User: The target is the Peptidase C39-like domain-containing protein from Trueperella, possibly just one domain of it.

Target sequence: MNLSAILARLAPPVVTPIQFSWPQDYVAEDWFTDDAEGEPLTVGGRLLRQSSPRTCGAMVAVVSRMLMEEDFRARLRNVHDVEAGLYRDLRRDAVGPISWPACLGTPPWRLAHMLSAHAQRWPGVPAVSYRSIPVDTGTDSGKAILQWIWHAVGVGLPVPLYTGGDIRGGLSHAVPRHVVLALPATDDTPELSIYDPGTGHVYRVPIFSMAQRSTPLPAFGHWTHLAWAVLPQPIRSHHD

Starting minibinder: MESEETIAIMLLILGSLPDYEIYEEDKEEFFKIIKEYKKTKDKKKKYELFLKFLKLASKYRPEFKLLIEKVKELYKKEEQ

Structure prediction before any mutation:
């Protein structure tokens, strides 16, 4: 059991399916490989690796922005300067005036807000917003979230994933420990390509393997539990 | 028990409670507890503040009583 399991019990998340087509000229395969058994993720020959143990969420934000904003990807020169700025911004005012603890990276809802802003800049993308959703893969609703992650990447949207452990390993394991990114799909297999900013590598993982909670996964940064998903949802139109 | 992880737990819990459901005096008390937790260096006082936070949160969501019991178990082990 961890904190996300407790929170998921209180109000099981409602996840609305998304349907859209990704713009024809957006094909992510040109800048990363879908052969993901520990393959490096590079841009311009440079490994995309977090600059410190605390910046995994910020680096996930950088890569997500690169996927959504072609101008940003094309003009990017100093990845770690952007990473550092986002790390600071993502921590600020996490709940009211209280900032997120620096040593624990970034809170899920701040990342969701940032990705929502980036998604709205991509031409031809349906209006979506990201929500941070606590996950307990021991429940039917938690397993359904795995299907929604796969759906989202299948339509070209990246999904940040927060990973951690079980409270039996101590209170420090009950919080999100690491952030990884499910990348846009390049095929129809029921597998995810998961980028770990801790290694700078991409791992292919069967979706059903993400429901297990006993074995450390390389795709989880060697954590055992999916704790939060940052999922895109359709924005409700004001006239509908 | 590590101070930064405990602050993160308190922020995750408080962020999960719908703002419109929480009485204003309880919102003020949550923030007061977190601020005092950050200032205090005494381990026993930190533990008491964290339990106070969880007890207040359990007023709104009784499932946090499970976390209270686990925290008491972990603290008892540290004293041994």
């Amino acid at each position: 059991m961890n904190l996300s399991a407790i929170l998921a019990r209180l109000a099981p998340p409602v996840v609305t399916p998304i349907q859209f087509s990704w713009p024809q000229d957006y094909v992510a395969e040109d800048w990363f490989t879908d052969d993901a058994e520990g393959e490096p993720l590079t841009v311009g020959g440079r490994l995309l690796r977090q600059s410190s143990p605390r910046t995994c969420g910020a680096m996930v934000a950088v890569v997500s922005r690169m996927l959504m904003e072609e101008d940003f990807r094309a003009r990017l020169r100093n990845v770690h300067d952007v990473e550092a700025g986002l790390y600071r911004d993502l921590r600020r005012d996490a709940v009211g005036p209280i900032s997120w603890p620096a040593c624990l990276g970034t809170p899920p809802w701040r990342l969701a807000h940032m990705l929502s802003a980036h998604a709205q800049r991509w031409p031809g993308v349906p209006a979506v917003s990201y929500r941070s959703i606590p996950v307990d893969t021991g429940t039917d609703s938690g397993k359904a979230i795995l299907q929604w992650i796969w759906h989202a990447v299948g339509v070209g949207l990246p999904v940040p994933l927060y990973t951690g452990g079980d409270i039996r390993g101590g209170l420090s394991h009950a919080v999100p420990r690491h952030v990884v990114l499910a990348l846009p799909a390049t095929d129809d297999t029921p597998e995810l390509s998961i980028y770990d900013p801790g290694t700078g590598h991409v791992y292919r993982v069967p979706i059903f393997s993400m429901a297990q909670r006993s074995t450390p996964l390389p795709a989880f940064g060697h954590w055992t539990h999916l704790a939060w998903a940052v999922l895109p949802q359709p924005i409700r139109s004001h006239h509908d | 028990m590590e101070s930064e992880e405990t602050i993160a737990i308190m922020l995750l819990i408080l962020g999960s409670l719908p703002d419109y459901e929480i009485y204003e005096e309880d919102k003020e008390e949550f923030f007061k507890i977190i601020k005092e937790y950050k200032k205090t260096k005494d381990k026993k006082k930190k533990y008491e503040l964290f339990l106070k936070f969880l007890k207040l949160a359990s007023k709104y969501r009784p499932e946090f009583k499970l976390l209270i019991e686990k925290v008491k178990e972990l603290y008892k082990k540290e004293e041994q």

Expert: All structures and binding outcomes here are computational predictions from a model, and none is measured.

User: What does Lys70Ile do to the binder?

Expert: It makes binding more likely, by the model, and becomes the running best. Lys70, in helix 4, rests against target Ile167; isoleucine keeps that contact and adds target Arg168. A branched hydrocarbon probably suits this spot better than a positive side chain near an arginine.

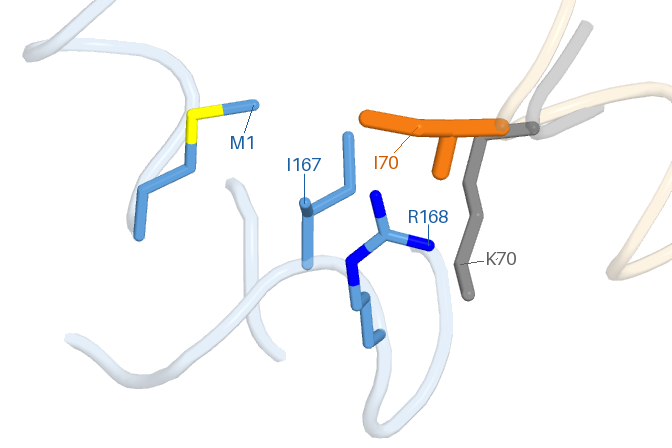
Lys70Ile with target Met1, Ile167 and Arg168, the old side chain in gray, the new in orange and the target's residues in blue. Dashes in these pictures mark polar contacts in a single prediction; only those that persist from model to model count as bonds in the text.

User: What about adding Gly15Val + Leu66Glu?

Expert: This candidate is more likely to bind, by the model, and both mutations carry forward. In helix 1, Gly15 only grazes target Val95, whereas valine meets target Trp109. In helix 4, Glu66 keeps leucine's contact with target Met1 and forms a salt bridge with target Arg9. Either mutation could account for the gain.

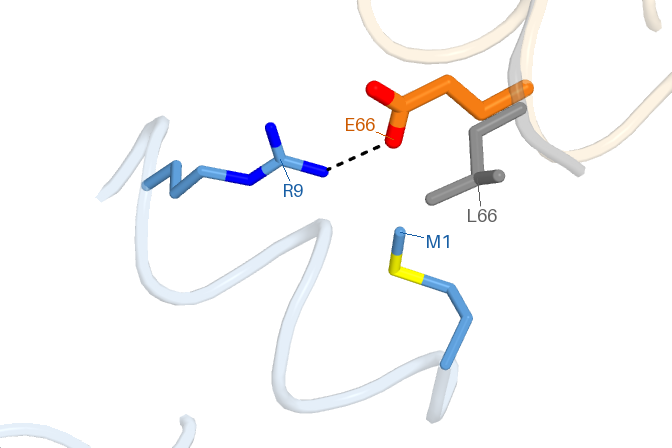
Leu66Glu with target Met1 and Arg9.

User: How does Ala8Leu compare with that running best?

Expert: By the model, it is far less likely to bind. Ala8, in helix 1, sits against target Trp100 and Pro101. Leucine keeps Trp100 but trades Pro101 for Leu104 and Val175. Despite that wider reach, it may be too bulky for the helix to seat well.

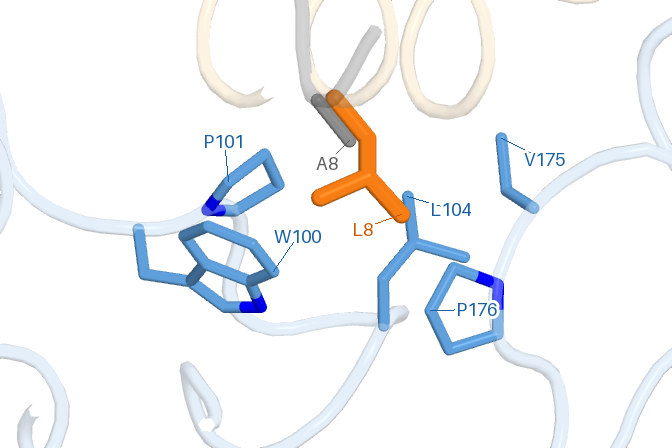
Ala8Leu with target Trp100, Pro101, Leu104, Val175 and Pro176.

User: And Ala8Glu?

Expert: Predicted binding is again far less likely. Glutamate touches the same target residues as leucine, while binder Glu4 and Ile7 lose target Pro101. Both replacements outsize alanine, which suggests crowding, and glutamate also brings a charge into nonpolar surroundings.

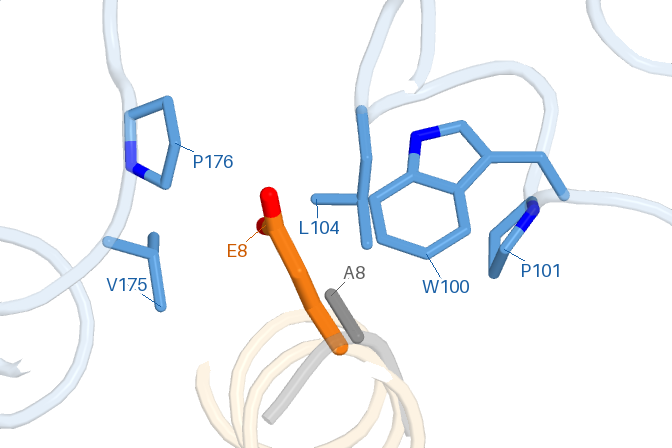
Ala8Glu with target Trp100, Pro101, Leu104, Val175 and Pro176.

User: What happens with Phe31Ile?

Expert: The predicted chance of binding is about the same, so the running best stands. From helix 2, Phe31 covers target Val95, Gly96 and Ile98, while isoleucine covers Pro97 and Ile98. This loop apparently accepts a hydrophobic partner without a ring.

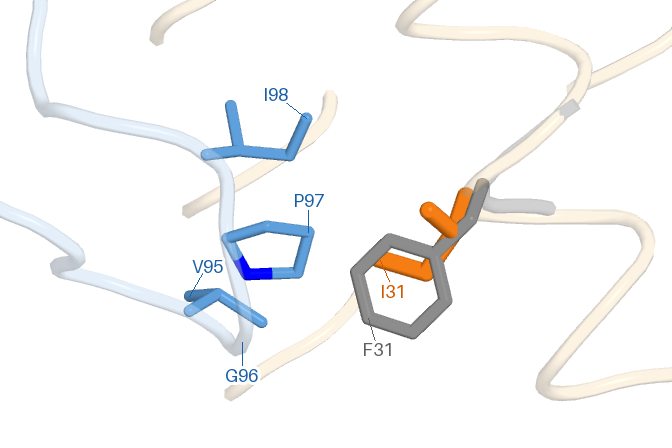
Phe31Ile with target Val95, Gly96, Pro97 and Ile98.

User: How does Arg61Val fare?

Expert: It is about as likely to bind, by the model, and is not kept. Both side chains lean on target Leu10 from a binder loop, so arginine's charge seems dispensable. Elsewhere, binder Leu74 picks up target Arg168.

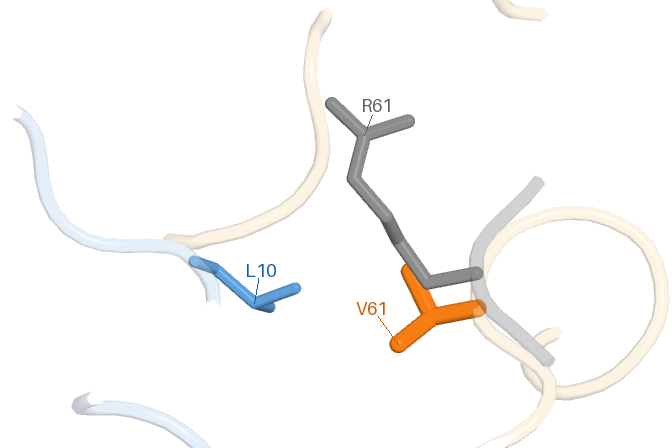
Arg61Val with target Leu10.

User: What about Leu12Met + Leu67Trp?

Expert: The pair is far less likely to bind, by the model. Leu12, in helix 1, nestles among target Leu3, Trp100, Trp109, Pro176 and Trp228; methionine gains Val175 but loses Trp109 and Trp228. In helix 4, Leu67 touches only target Ile6, while tryptophan spreads over Met1, Asn2, Leu3, Ile6, Ile167 and Ala174. Binder Phe64 also loses target Leu7 and Leu10. A poorer fit at 12, wedging at 67, or both could be responsible.

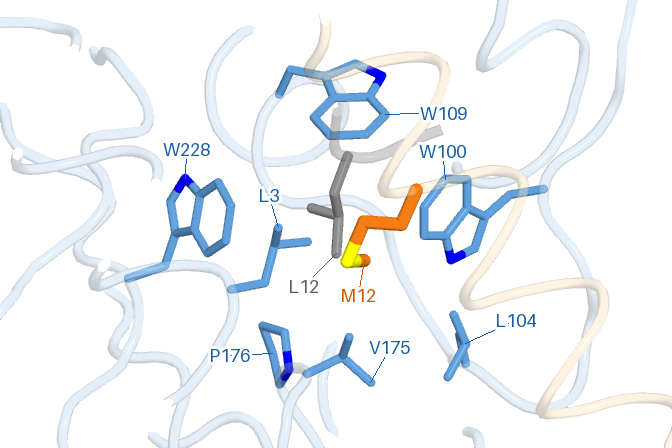
Leu12Met with target Leu3, Trp100, Leu104, Trp109, Val175, Pro176 and Trp228.

User: And Met1Leu + Ala8Val?

Expert: This candidate is less likely to bind, by the model. The binder's Met1 touches target Leu171, but leucine finds no lasting partner. Val8 keeps target Trp100 and Pro101 and adds Leu104 and Val175. The cost could come from the lost contact or the extra bulk.

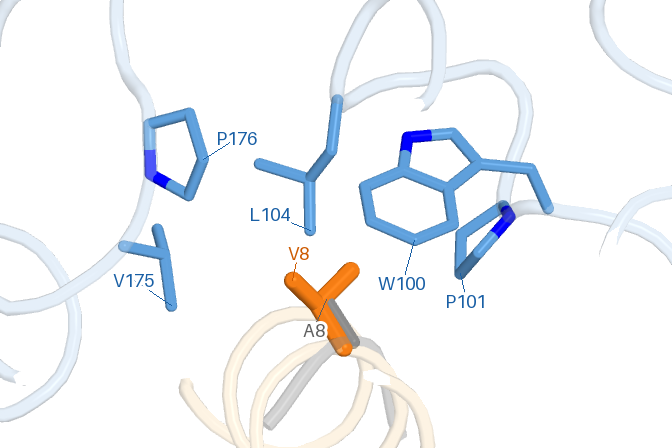
Ala8Val with target Trp100, Pro101, Leu104, Val175 and Pro176.

User: What does Val15Ile do?

Expert: It leaves the modelled likelihood of binding essentially unchanged. Both residues lie against target Trp109, and the extra carbon finds no new partner. Val15 stays.

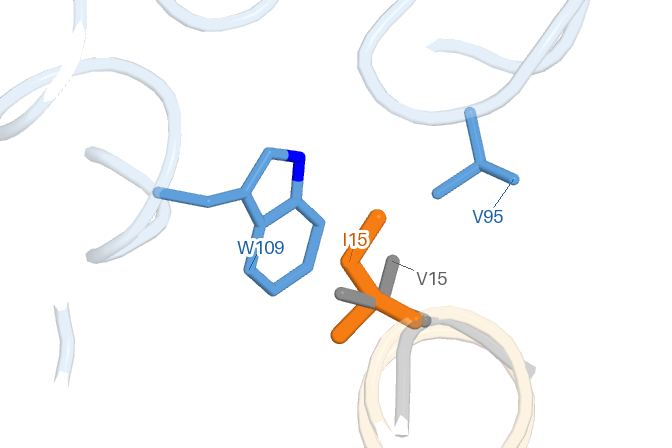
Val15Ile with target Val95 and Trp109.

User: How about Ile9Val?

Expert: Binding is about as likely, by the model. Ile9, in helix 1, touches target Leu3, Leu171 and Val175, while the shorter valine reaches only Leu3. Binder Met1 also loses target Leu171. These contacts seem to matter little here, though the running best keeps Ile9.

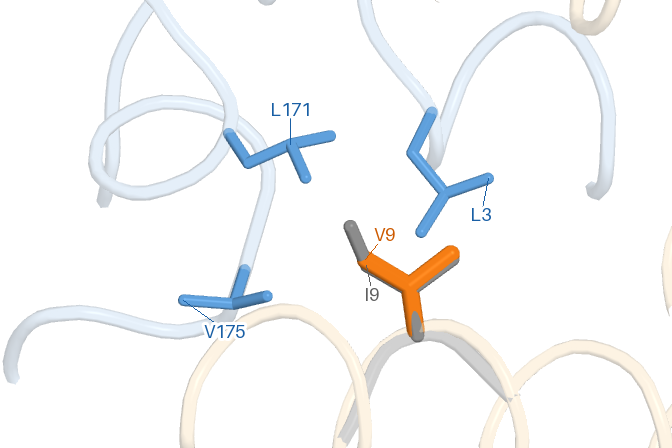
Ile9Val with target Leu3, Leu171 and Val175.

User: What is the effect of Glu4Arg?

Expert: The model makes it less likely to bind. Near the start of helix 1, both side chains touch target Pro101 and Cys103, so the contacts don't explain the drop. The reversed charge is a possible cause.

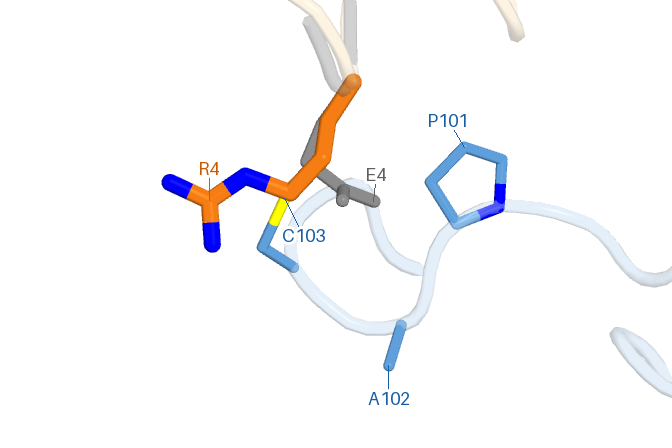
Glu4Arg with target Pro101, Ala102 and Cys103.

User: And Phe31Asp + Ile70Val?

Expert: Together they are far less likely to bind, by the model. Aspartate gives up Phe31's hold on target Val95, Gly96 and Ile98, and binder Leu14 loses Val95 too. Val70 keeps target Ile167 but loses target Met1, which Ile70 touches in the running best. A short, charged residue facing a nonpolar loop is a plausible cause, but neither mutation is tested alone.

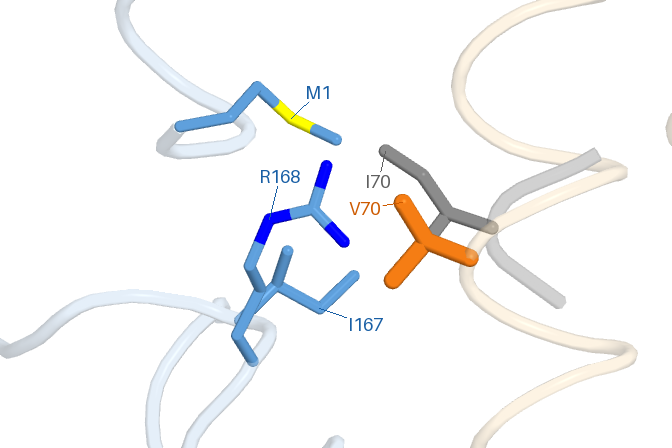
Ile70Val with target Met1, Ile167 and Arg168.

User: What about Ala8Val + Leu14Met?

Expert: The modelled chance of binding hardly moves, and neither is kept. Val8 again adds target Leu104 and Val175 while holding Pro101, which leucine and glutamate lose. Met14, in helix 1, preserves leucine's contact with target Val95. Valine may therefore fit at 8, casting suspicion on Met1Leu in the earlier pair, unless Met14 is offsetting a cost.

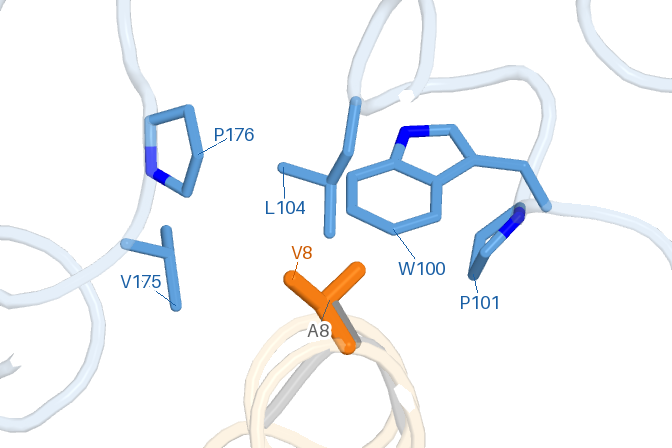
Ala8Val with target Trp100, Pro101, Leu104, Val175 and Pro176.

User: How does Glu66Phe do?

Expert: By the model, it is about as likely to bind, and Glu66 stays. Phenylalanine keeps the contact with target Met1 but cannot form the salt bridge with target Arg9. That bridge appears optional, at least with a large nonpolar replacement.

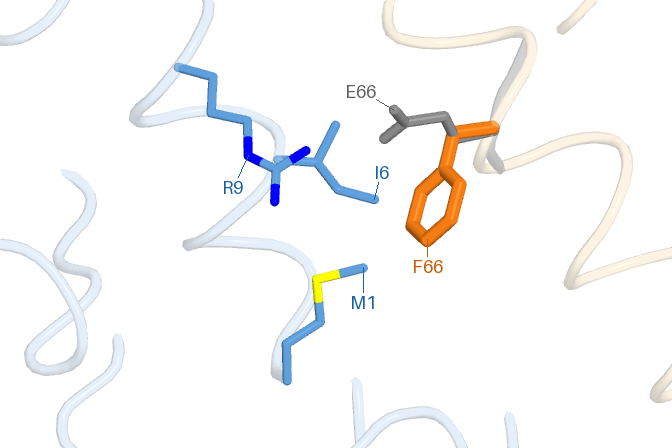
Glu66Phe with target Met1, Ile6 and Arg9.

User: And Glu4Lys?

Expert: Binding becomes less likely, by the model. Like arginine, lysine retains target Pro101 and Cys103. Two positive residues faring alike point toward charge, perhaps because glutamate better suits the positive end of the helix dipole.

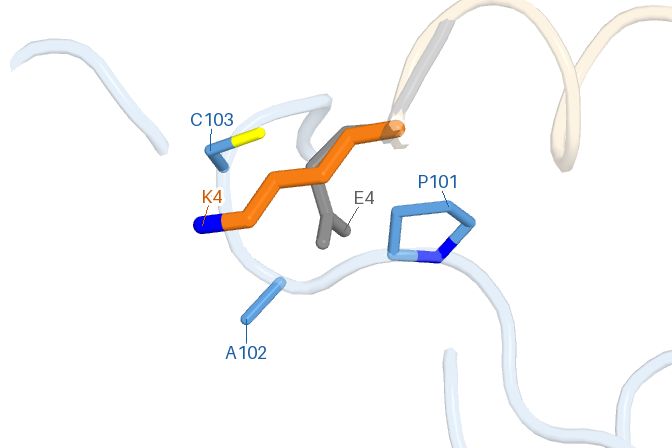
Glu4Lys with target Pro101, Ala102 and Cys103.

User: What does Arg61His do?

Expert: It is more likely to bind, by the model, and becomes the running best. Histidine still rests on target Leu10. Elsewhere, binder Glu4 gains a hydrogen bond to the backbone of target Cys103, and binder Leu74 reaches target Arg168. Valine at 61 also keeps Leu10 and brings the Arg168 contact without benefit, so the ring may fit better, but the contacts don't settle it.

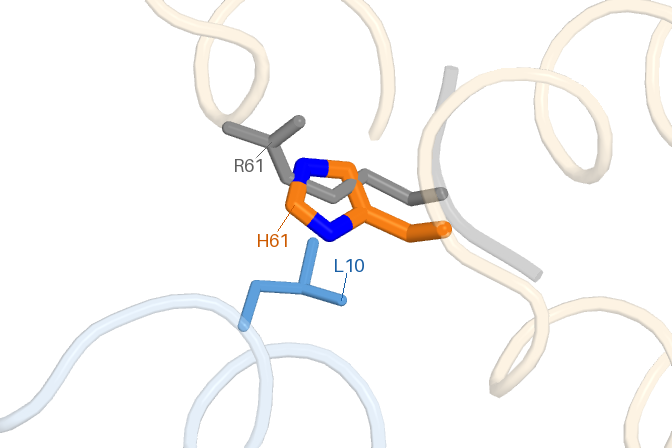
Arg61His with target Leu10.

User: What about Val15Ala + Phe31Tyr on that background?

Expert: The candidate is about as likely to bind, by the model, and is not carried forward. Ala15 keeps target Trp109 but loses Val95. Tyr31 keeps target Ile98 and swaps Val95 for Pro97. Binder Glu4's new hydrogen bond disappears, suggesting it is not essential.

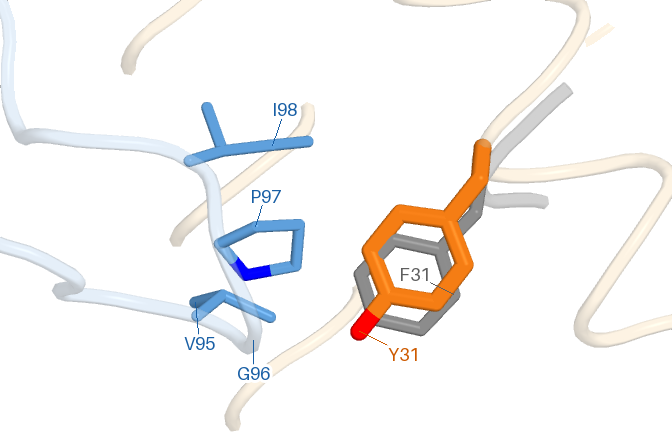
Phe31Tyr with target Val95, Gly96, Pro97 and Ile98.

User: And Ile13Val?

Expert: The predicted likelihood of binding is much the same, so Ile13 stays. It only brushes target Leu7 from helix 1, and valine makes no consistent contact, so there is probably little to lose.

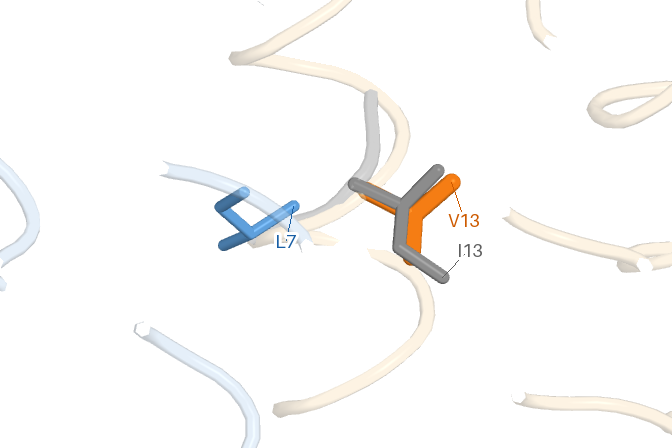
Ile13Val with target Leu7.

User: Which design is best overall?

Expert: The one carrying Gly15Val + Arg61His + Leu66Glu + Lys70Ile. By the model, it is far more likely to bind than the start, and its interface is predicted with confidence.

Final sequence: MESEETIAIMLLILVSLPDYEIYEEDKEEFFKIIKEYKKTKDKKKKYELFLKFLKLASKYHPEFKELIEIVKELYKKEEQ

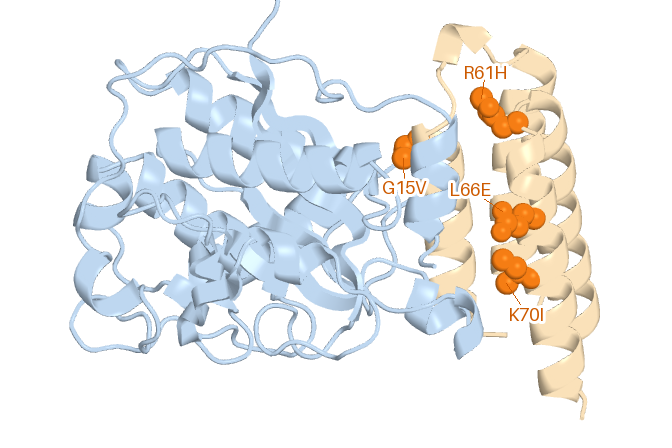
The whole final complex, with the target pale blue, the binder pale orange and the side chains that differ from the start as orange spheres.

User: What does this target want from a binder?

Expert: The predictions favor a closely fitted, mostly hydrophobic face. On helix 1, that means a small residue at 8 against target Trp100 and Pro101, Leu12 among the target's tryptophans, and a nonpolar side chain at 15 against target Trp109. Position 4 prefers glutamate to arginine or lysine.

Position 31 accepts isoleucine or an aromatic ring against the target loop around Ile98. The predictions also favor histidine at 61 on target Leu10 and isoleucine at 70 by target Ile167, while 66 takes glutamate or phenylalanine. Binder Leu11 and Phe64 supply further hydrophobic contacts, and binder Glu5 and Glu73 pair with target Arg177 and Arg168, though none of these four is varied.

The predictions argue against leucine or glutamate at 8 and a positive charge at 4. Leu12Met + Leu67Trp, Phe31Asp + Ile70Val and Met1Leu + Ala8Val are also best avoided, with the blame within each pair unresolved.